# Fitting two helices to a SnoaL-like domain

A phenylalanine sat on one of the target's strands, with greasy neighbours beside it and polar residues around the rim. The target was a SnoaL-like domain-containing protein from unclassified Betaproteobacteria, and our binder was an 84-residue miniprotein. Every structure and binding effect here was computed, not measured, and may be mistaken.

The target sequence: MPGTPDRERIHSLVHRYFELHSRRDWPGLSDMFTPDVTLIHPVYPKSTGRDAVGRFFTDYIPSRFPKYYEYAPNVIVEENQAAAEWIFEVTRLDGQPATLTGITLLEFEGKRIKSIKIFTEPMQLGSPTI

The starting binder: MSLSEFKKKLKELKKKSKDPDLSIKEQFEVIKEIAKVYLEAYDELLYGDFDDNDEEEDELYKISKKLFKIGKDFLRRISKKRKQ

Computed backbone of the complex, before any changes:
Amino acid sequence: MPGTPDRERIHSLVHRYFELHSRRDWPGLSDMFTPDVTLIHPVYPKSTGRDAVGRFFTDYIPSRFPKYYEYAPNVIVEENQAAAEWIFEVTRLDGQPATLTGITLLEFEGKRIKSIKIFTEPMQLGSPTI
Amino acid sequence: MSLSEFKKKLKELKKKSKDPDLSIKEQFEVIKEIAKVYLEAYDELLYGDFDDNDEEEDELYKISKKLFKIGKDFLRRISKKRKQ
């Protein structure tokens, strides 16, 4: 039975997370979270709950990057955890293209994401919309 | 965490990331520790009091950049091996 996620299921869920983010499917992305999901980011305030964590994706990221696409070429899975190196192809507010990279640690509770820890160089993020 | 503690952690994690004898579980724990120390370093960069000590702040920033590079290189390396 689906009481314990396997490696292939966790791999698929990780790629789904990036796919939903890239498609701006906020209801789908939020549905991937536990109600008490946490997010830790080098700059964005530590957040708990679908609403606060959701605003990272709906507000924080789009305010800096009007166009973007994100995917994870390197993912490892250990039990209910994953580490993903991602590539973030963006257009900045000044119209210049950029390629950002980082690592996200995801912890799953069943099929849902319980914890998101993002590390990337914050200087790549730029200033938000004035 | 102090700057000297960050320097010690950087040296330790760089060595661990190159250890060919790590088990699969140990490899994952190293990634987690690199991310933890990186996030702690950046928290100190944003909210720490450097008292106009630009050299200390710059040094911590350089440590954070090294941690990020070490983490990416390590994850890429172990991800490639696991696909085989």

That phenylalanine was the target's F119. The binder's second helix lay across it and the target's I40, P42 and Q81, while the third ran along the target's I103, E85 and I76. Each mutant was built on the best design so far, the working design, and compared with it. All substitutions were in the binder.

## 1. Y47A+R76P

The predicted change in binding for Y47A+R76P was a decrease. Binder position 47 had no lasting target contact either way, but R76 had formed a salt bridge with the target's E85. Proline lost that bridge and may also have strained the third helix.

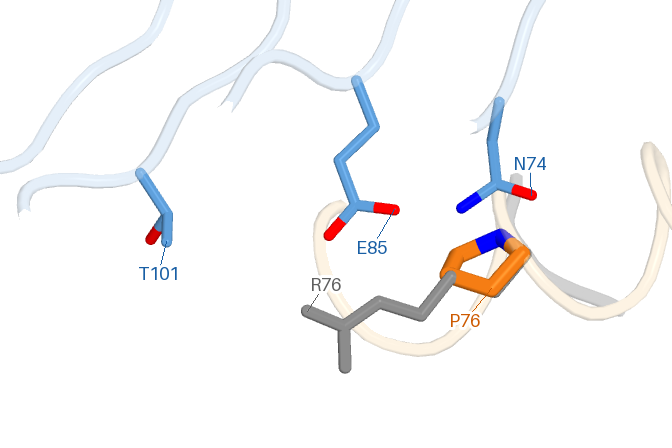
R76P near the target's N74, E85 and T101, with the old side chain gray, the new one orange and target residues blue. The close-ups each come from a single predicted structure, whose polar contacts are dashed; a bond that most other predictions lack is treated as absent in the text.

## 2. L46V+F68H

Bearing L46V+F68H, the binder was predicted to bind less strongly. Binder position 46 stayed on the fringe. F68 had spread over the target's T101, G102 and F119 through E121, whereas histidine kept only F119 and T120. Its more polar ring perhaps suited this patch poorly.

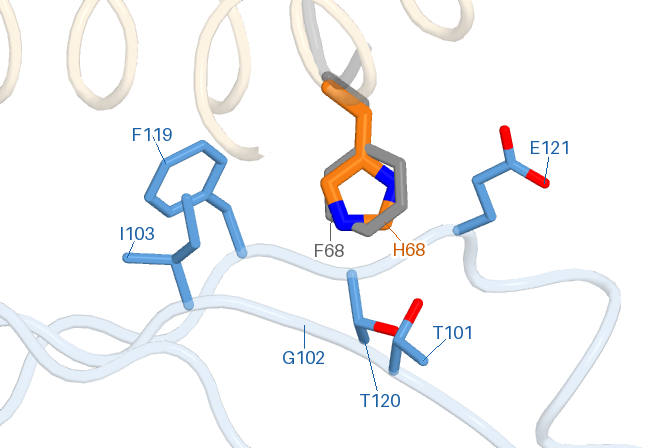
F68H beside the target's T101, G102, I103, F119, T120 and E121.

## 3. F28M+Y38F

The F28M+Y38F mutant was expected to bind more strongly, and it became the working design. Flexible methionine kept the old ring's contacts with the target's I76, E78 and Q81 through A83. Binder F38 gave up a hydrogen bond to the target's T120 backbone but nestled against P42, F119 and T120. Binder I31 also reached the target's I76 and A83. Closer nonpolar packing may have been the gain, though neither substitution could be credited alone.

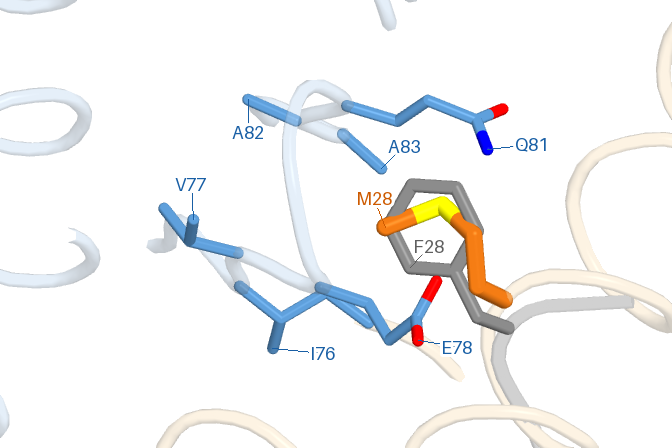
F28M among the target's I76, V77, E78, Q81, A82 and A83.

## 4. K32P+L46S

The predicted affinity of K32P+L46S came out far behind. Binder K32 had hydrogen-bonded to the target's Q81 and leaned on L105; proline kept only L105. Serine lost the binder's faint contacts at 46. A proline within the second helix was the likelier culprit, since it interrupts backbone hydrogen bonding.

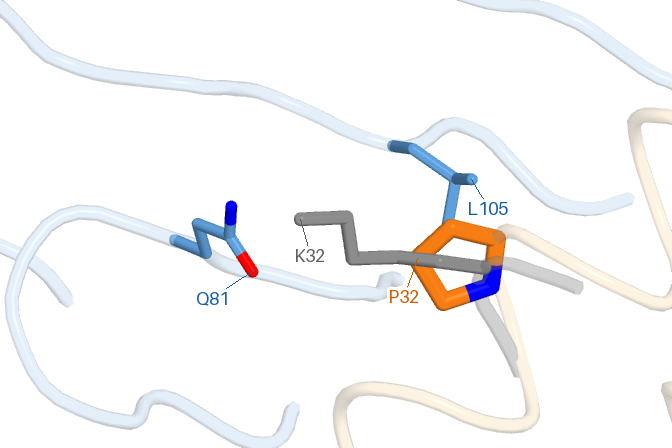
K32P next to the target's Q81 and L105.

## 5. K25T+L75V+K83H

When we introduced K25T+L75V+K83H, we saw looser predicted binding. Binder L75 had spanned the target's I76, A83 through E85, and I103, but valine, apparently too short, reached only the isoleucines. Binder T25 gained a hydrogen bond to the target's E78, while H83 lost one to the target's P73 backbone.

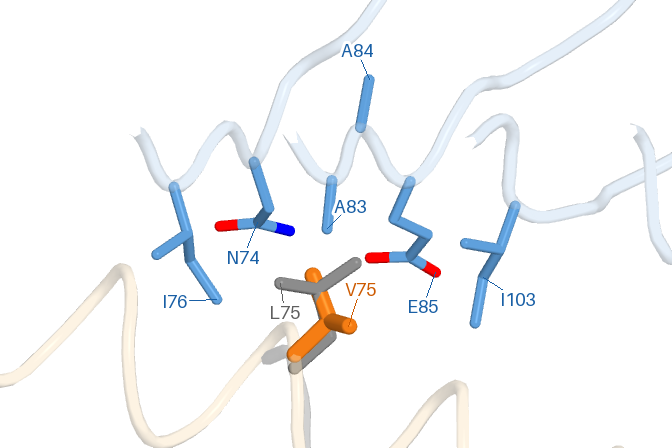
L75V facing the target's N74, I76, A83, A84, E85 and I103.

## 6. K25E+K32L+K65L

Introducing K25E+K32L+K65L gave no real shift in predicted binding, so the working design stayed. Binder E25 put a like charge beside the target's E78, and L65 rested on the target's E121 as lysine had. Binder L32 still touched the target's Q81 and L105 without the hydrogen bond, suggesting that this bond was dispensable and that the earlier proline had cost something else.

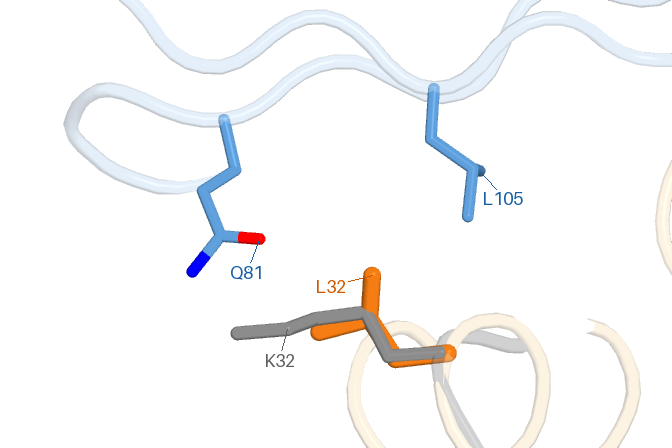
K32L alongside the target's Q81 and L105.

## 7. I31T+G71S

For I31T+G71S, the computed change in binding was downward. Binder I31 had sat against the target's I76 and A83, which the smaller, polar threonine only grazed. Serine at binder position 71 newly reached the target's F119, but that probably could not offset the lost hydrophobic contact.

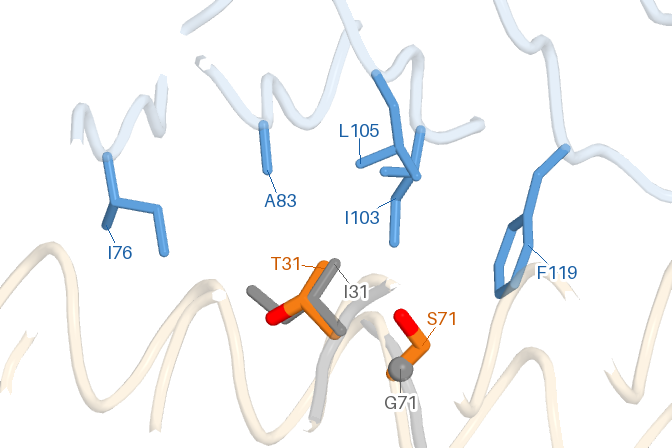
I31T and G71S with the target's I76, A83, I103, L105 and F119.

## 8. L39R+L75F+R76K

With L39R+L75F+R76K, the binder was modelled as binding far less strongly. Binder R39 brought a charge to the target's nonpolar I40 and F119 and left P42. Binder F75 exchanged the target's I76 for N74, and K76 lost the salt bridge to the target's E85. Any of these could have hurt.

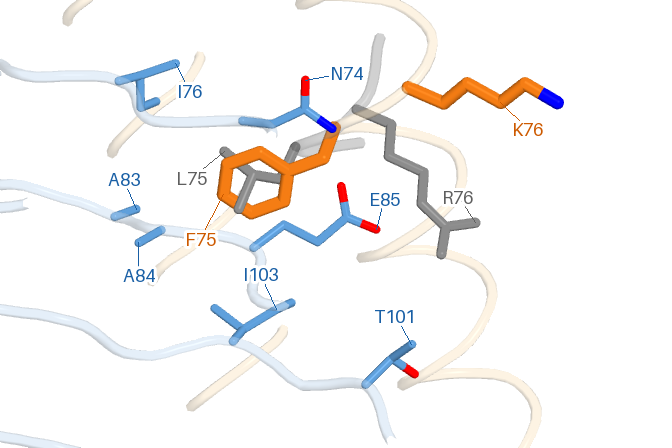
L75F and R76K against the target's N74, I76, A83, A84, E85, T101 and I103.

## 9. I24V+I31T+L46R

The I24V+I31T+L46R mutant was expected to bind more weakly. Binder V24 drew back from the target's E78, and T31 again scarcely reached the target's I76 and A83. Binder R46 gained a hydrogen bond to the target's V43 backbone, to no net benefit. This repeat strengthened the suspicion that position 31 needed a hydrophobic side chain.

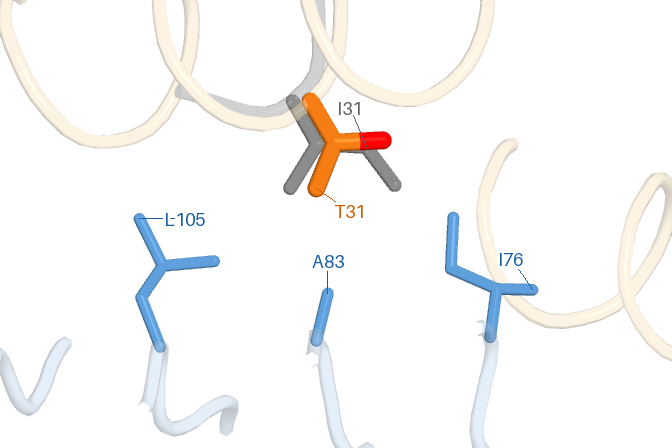
I31T near the target's I76, A83 and L105.

## 10. K65Y+F68Y

The computed affinity of K65Y+F68Y came out about even, and we kept the working design. Binder Y65 simply took over lysine's contact with the target's E121. Binder Y68 stayed on the target's F119 through E121, left G102 and added hydrogen bonds to T101. Those bonds may merely have repaid the cost of taking a hydroxyl out of water.

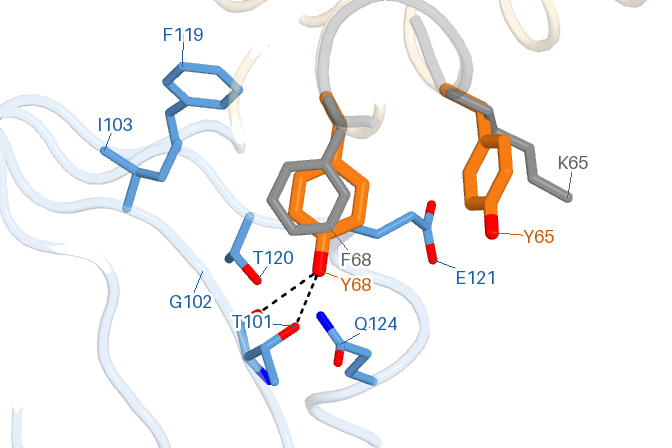
F68Y and K65Y beside the target's T101 through I103, F119 through E121, and Q124.

## 11. K25L+M28Y+R82S

Once we introduced K25L+M28Y+R82S, predicted binding was far looser. Binder L25 kept its contact with the target's E78, and R82 had had no stable contact to lose. Binder Y28 hydrogen-bonded to the target's Q81 but left I76, while binder I31 lost the target's I76 and A83. Phenylalanine had reached I76 from position 28, so the hydroxyl may have been the difficulty.

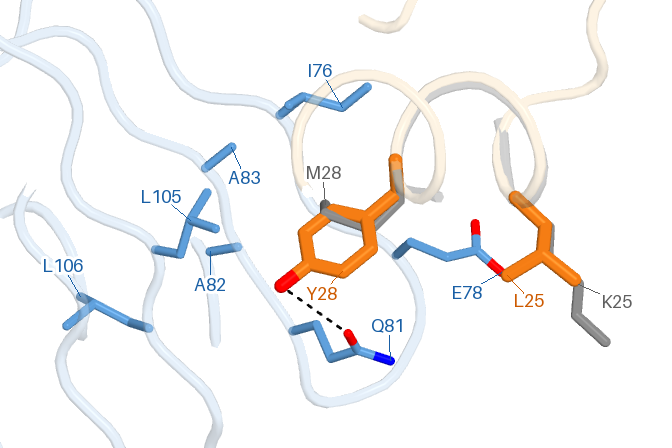
M28Y and K25L with the target's I76, E78, Q81, A82, A83, L105 and L106.

## 12. M28N+S79Y

Introducing M28N+S79Y brought a steep decline in predicted binding. Of methionine's broad footprint, binder N28 retained only the target's E78; asparagine was probably too short and polar. Binder Y79 lay along the target's N74 through I76 but lost serine's hydrogen bond to the V75 backbone.

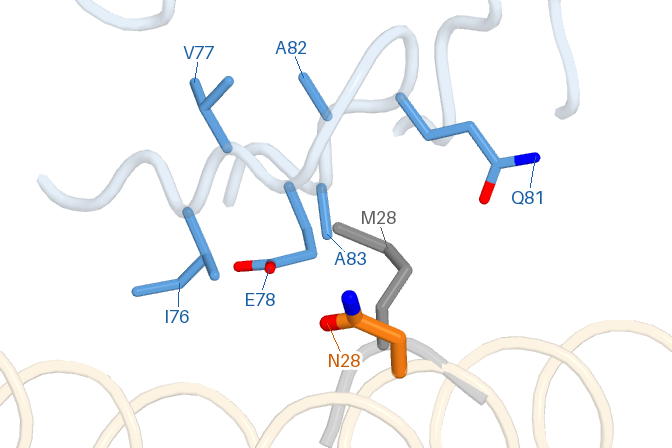
M28N facing the target's I76, V77, E78, Q81, A82 and A83.

## 13. I34F+L39F+F68L

The predicted change for I34F+L39F+F68L was an increase in binding, making this the new working design. Binder F34 settled onto the target's F119, which isoleucine had only brushed. Where binder L39 had met the target's I40 and P42, phenylalanine also covered H41 and K117 through F119. Binder L68 let go of the target's G102 but held F119 through E121. Wider hydrophobic cover around F119 was a plausible cause, although the contributions were not separated.

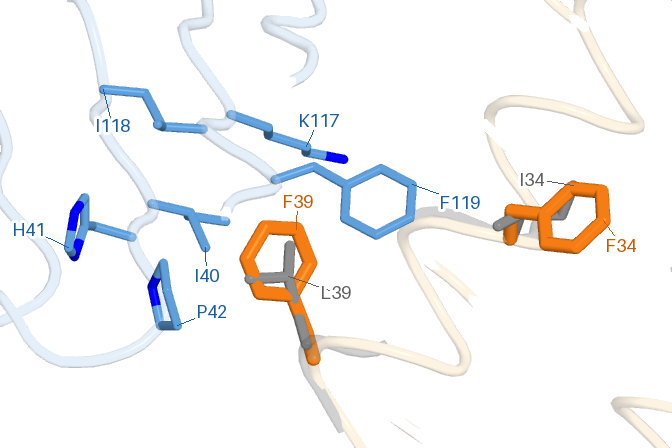
L39F and I34F around the target's I40, H41, P42, K117, I118 and F119.

## 14. K65R+K72Q

Bearing K65R+K72Q, the binder had essentially unchanged predicted strength, and neither substitution was kept. Binder R65 loosened its contact with the target's E121. Binder K72 had lain along the target's T101 through I103; glutamine kept I103 and hydrogen-bonded to E85 and T101, apparently an even trade.

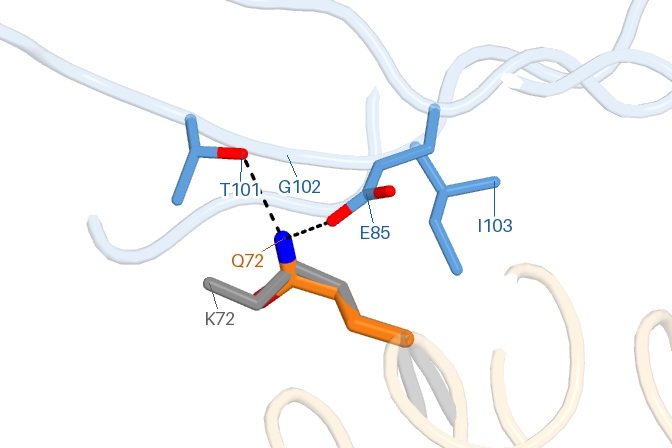
K72Q next to the target's E85, T101, G102 and I103.

## 15. G71A+K72Q+S79K

The G71A+K72Q+S79K mutant was expected to bind on par with the working design, which stayed in place. Binder A71 reached the target's F119, and Q72 repeated its hydrogen bonds. Binder K79 kept the target's N74 but lost I76 and the V75 backbone bond. Gains and losses may have cancelled.

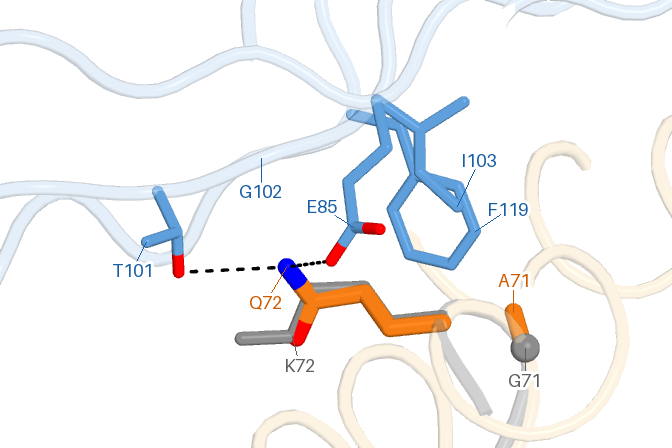
K72Q and G71A near the target's E85, T101, G102, I103 and F119.

## 16. E59Q+S79K

The predicted affinity of E59Q+S79K came out behind. Binder position 59 had no lasting target contact before or after. Binder K79 found the target's P73 backbone but again lost V75 and I76. Lysine may have carried a cost that its companions masked in the previous mutant, though an indirect effect of E59Q remained possible.

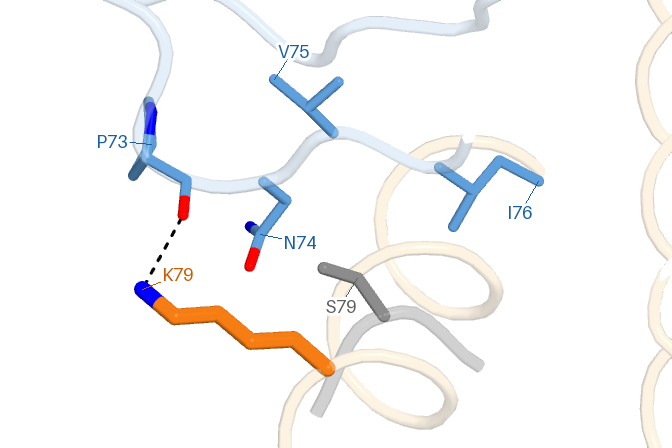
S79K beside the target's P73, N74, V75 and I76.

## What this target asked of a binder

The best design was mutant 13, carrying F28M+I34F+Y38F+L39F+F68L. It was predicted to bind far better than the start, with a confidently modelled interface.

Its sequence: MSLSEFKKKLKELKKKSKDPDLSIKEQMEVIKEFAKVFFEAYDELLYGDFDDNDEEEDELYKISKKLLKIGKDFLRRISKKRKQ

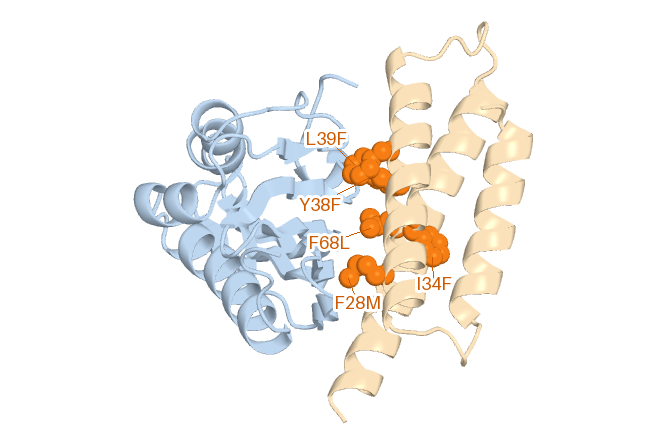
The final complex, with the target pale blue, the binder pale orange and the side chains changed from the start as orange spheres.

Since substitutions came in groups, the lessons for single positions were inferences. The predictions favored hydrophobic cover of the target's F119 and P42, supplied by phenylalanines at binder positions 34, 38 and 39 and supported by Y42 and L68. Over the target's I76 and A83, they favored the binder's flexible M28, nonpolar I31 and L75, where leucine seemed the right size. At the rim, they favored keeping binder R76 for the target's E85 and the small S79 for the target's V75 backbone. Binder positions 65 and 72 appeared tolerant.

The predictions argued against prolines in the contact helices, polar side chains at binder positions 28 and 31, a charge at 39 and histidine at 68. Extra hydrogen bonds repeatedly brought no predicted gain, while both advances came with broader nonpolar contact.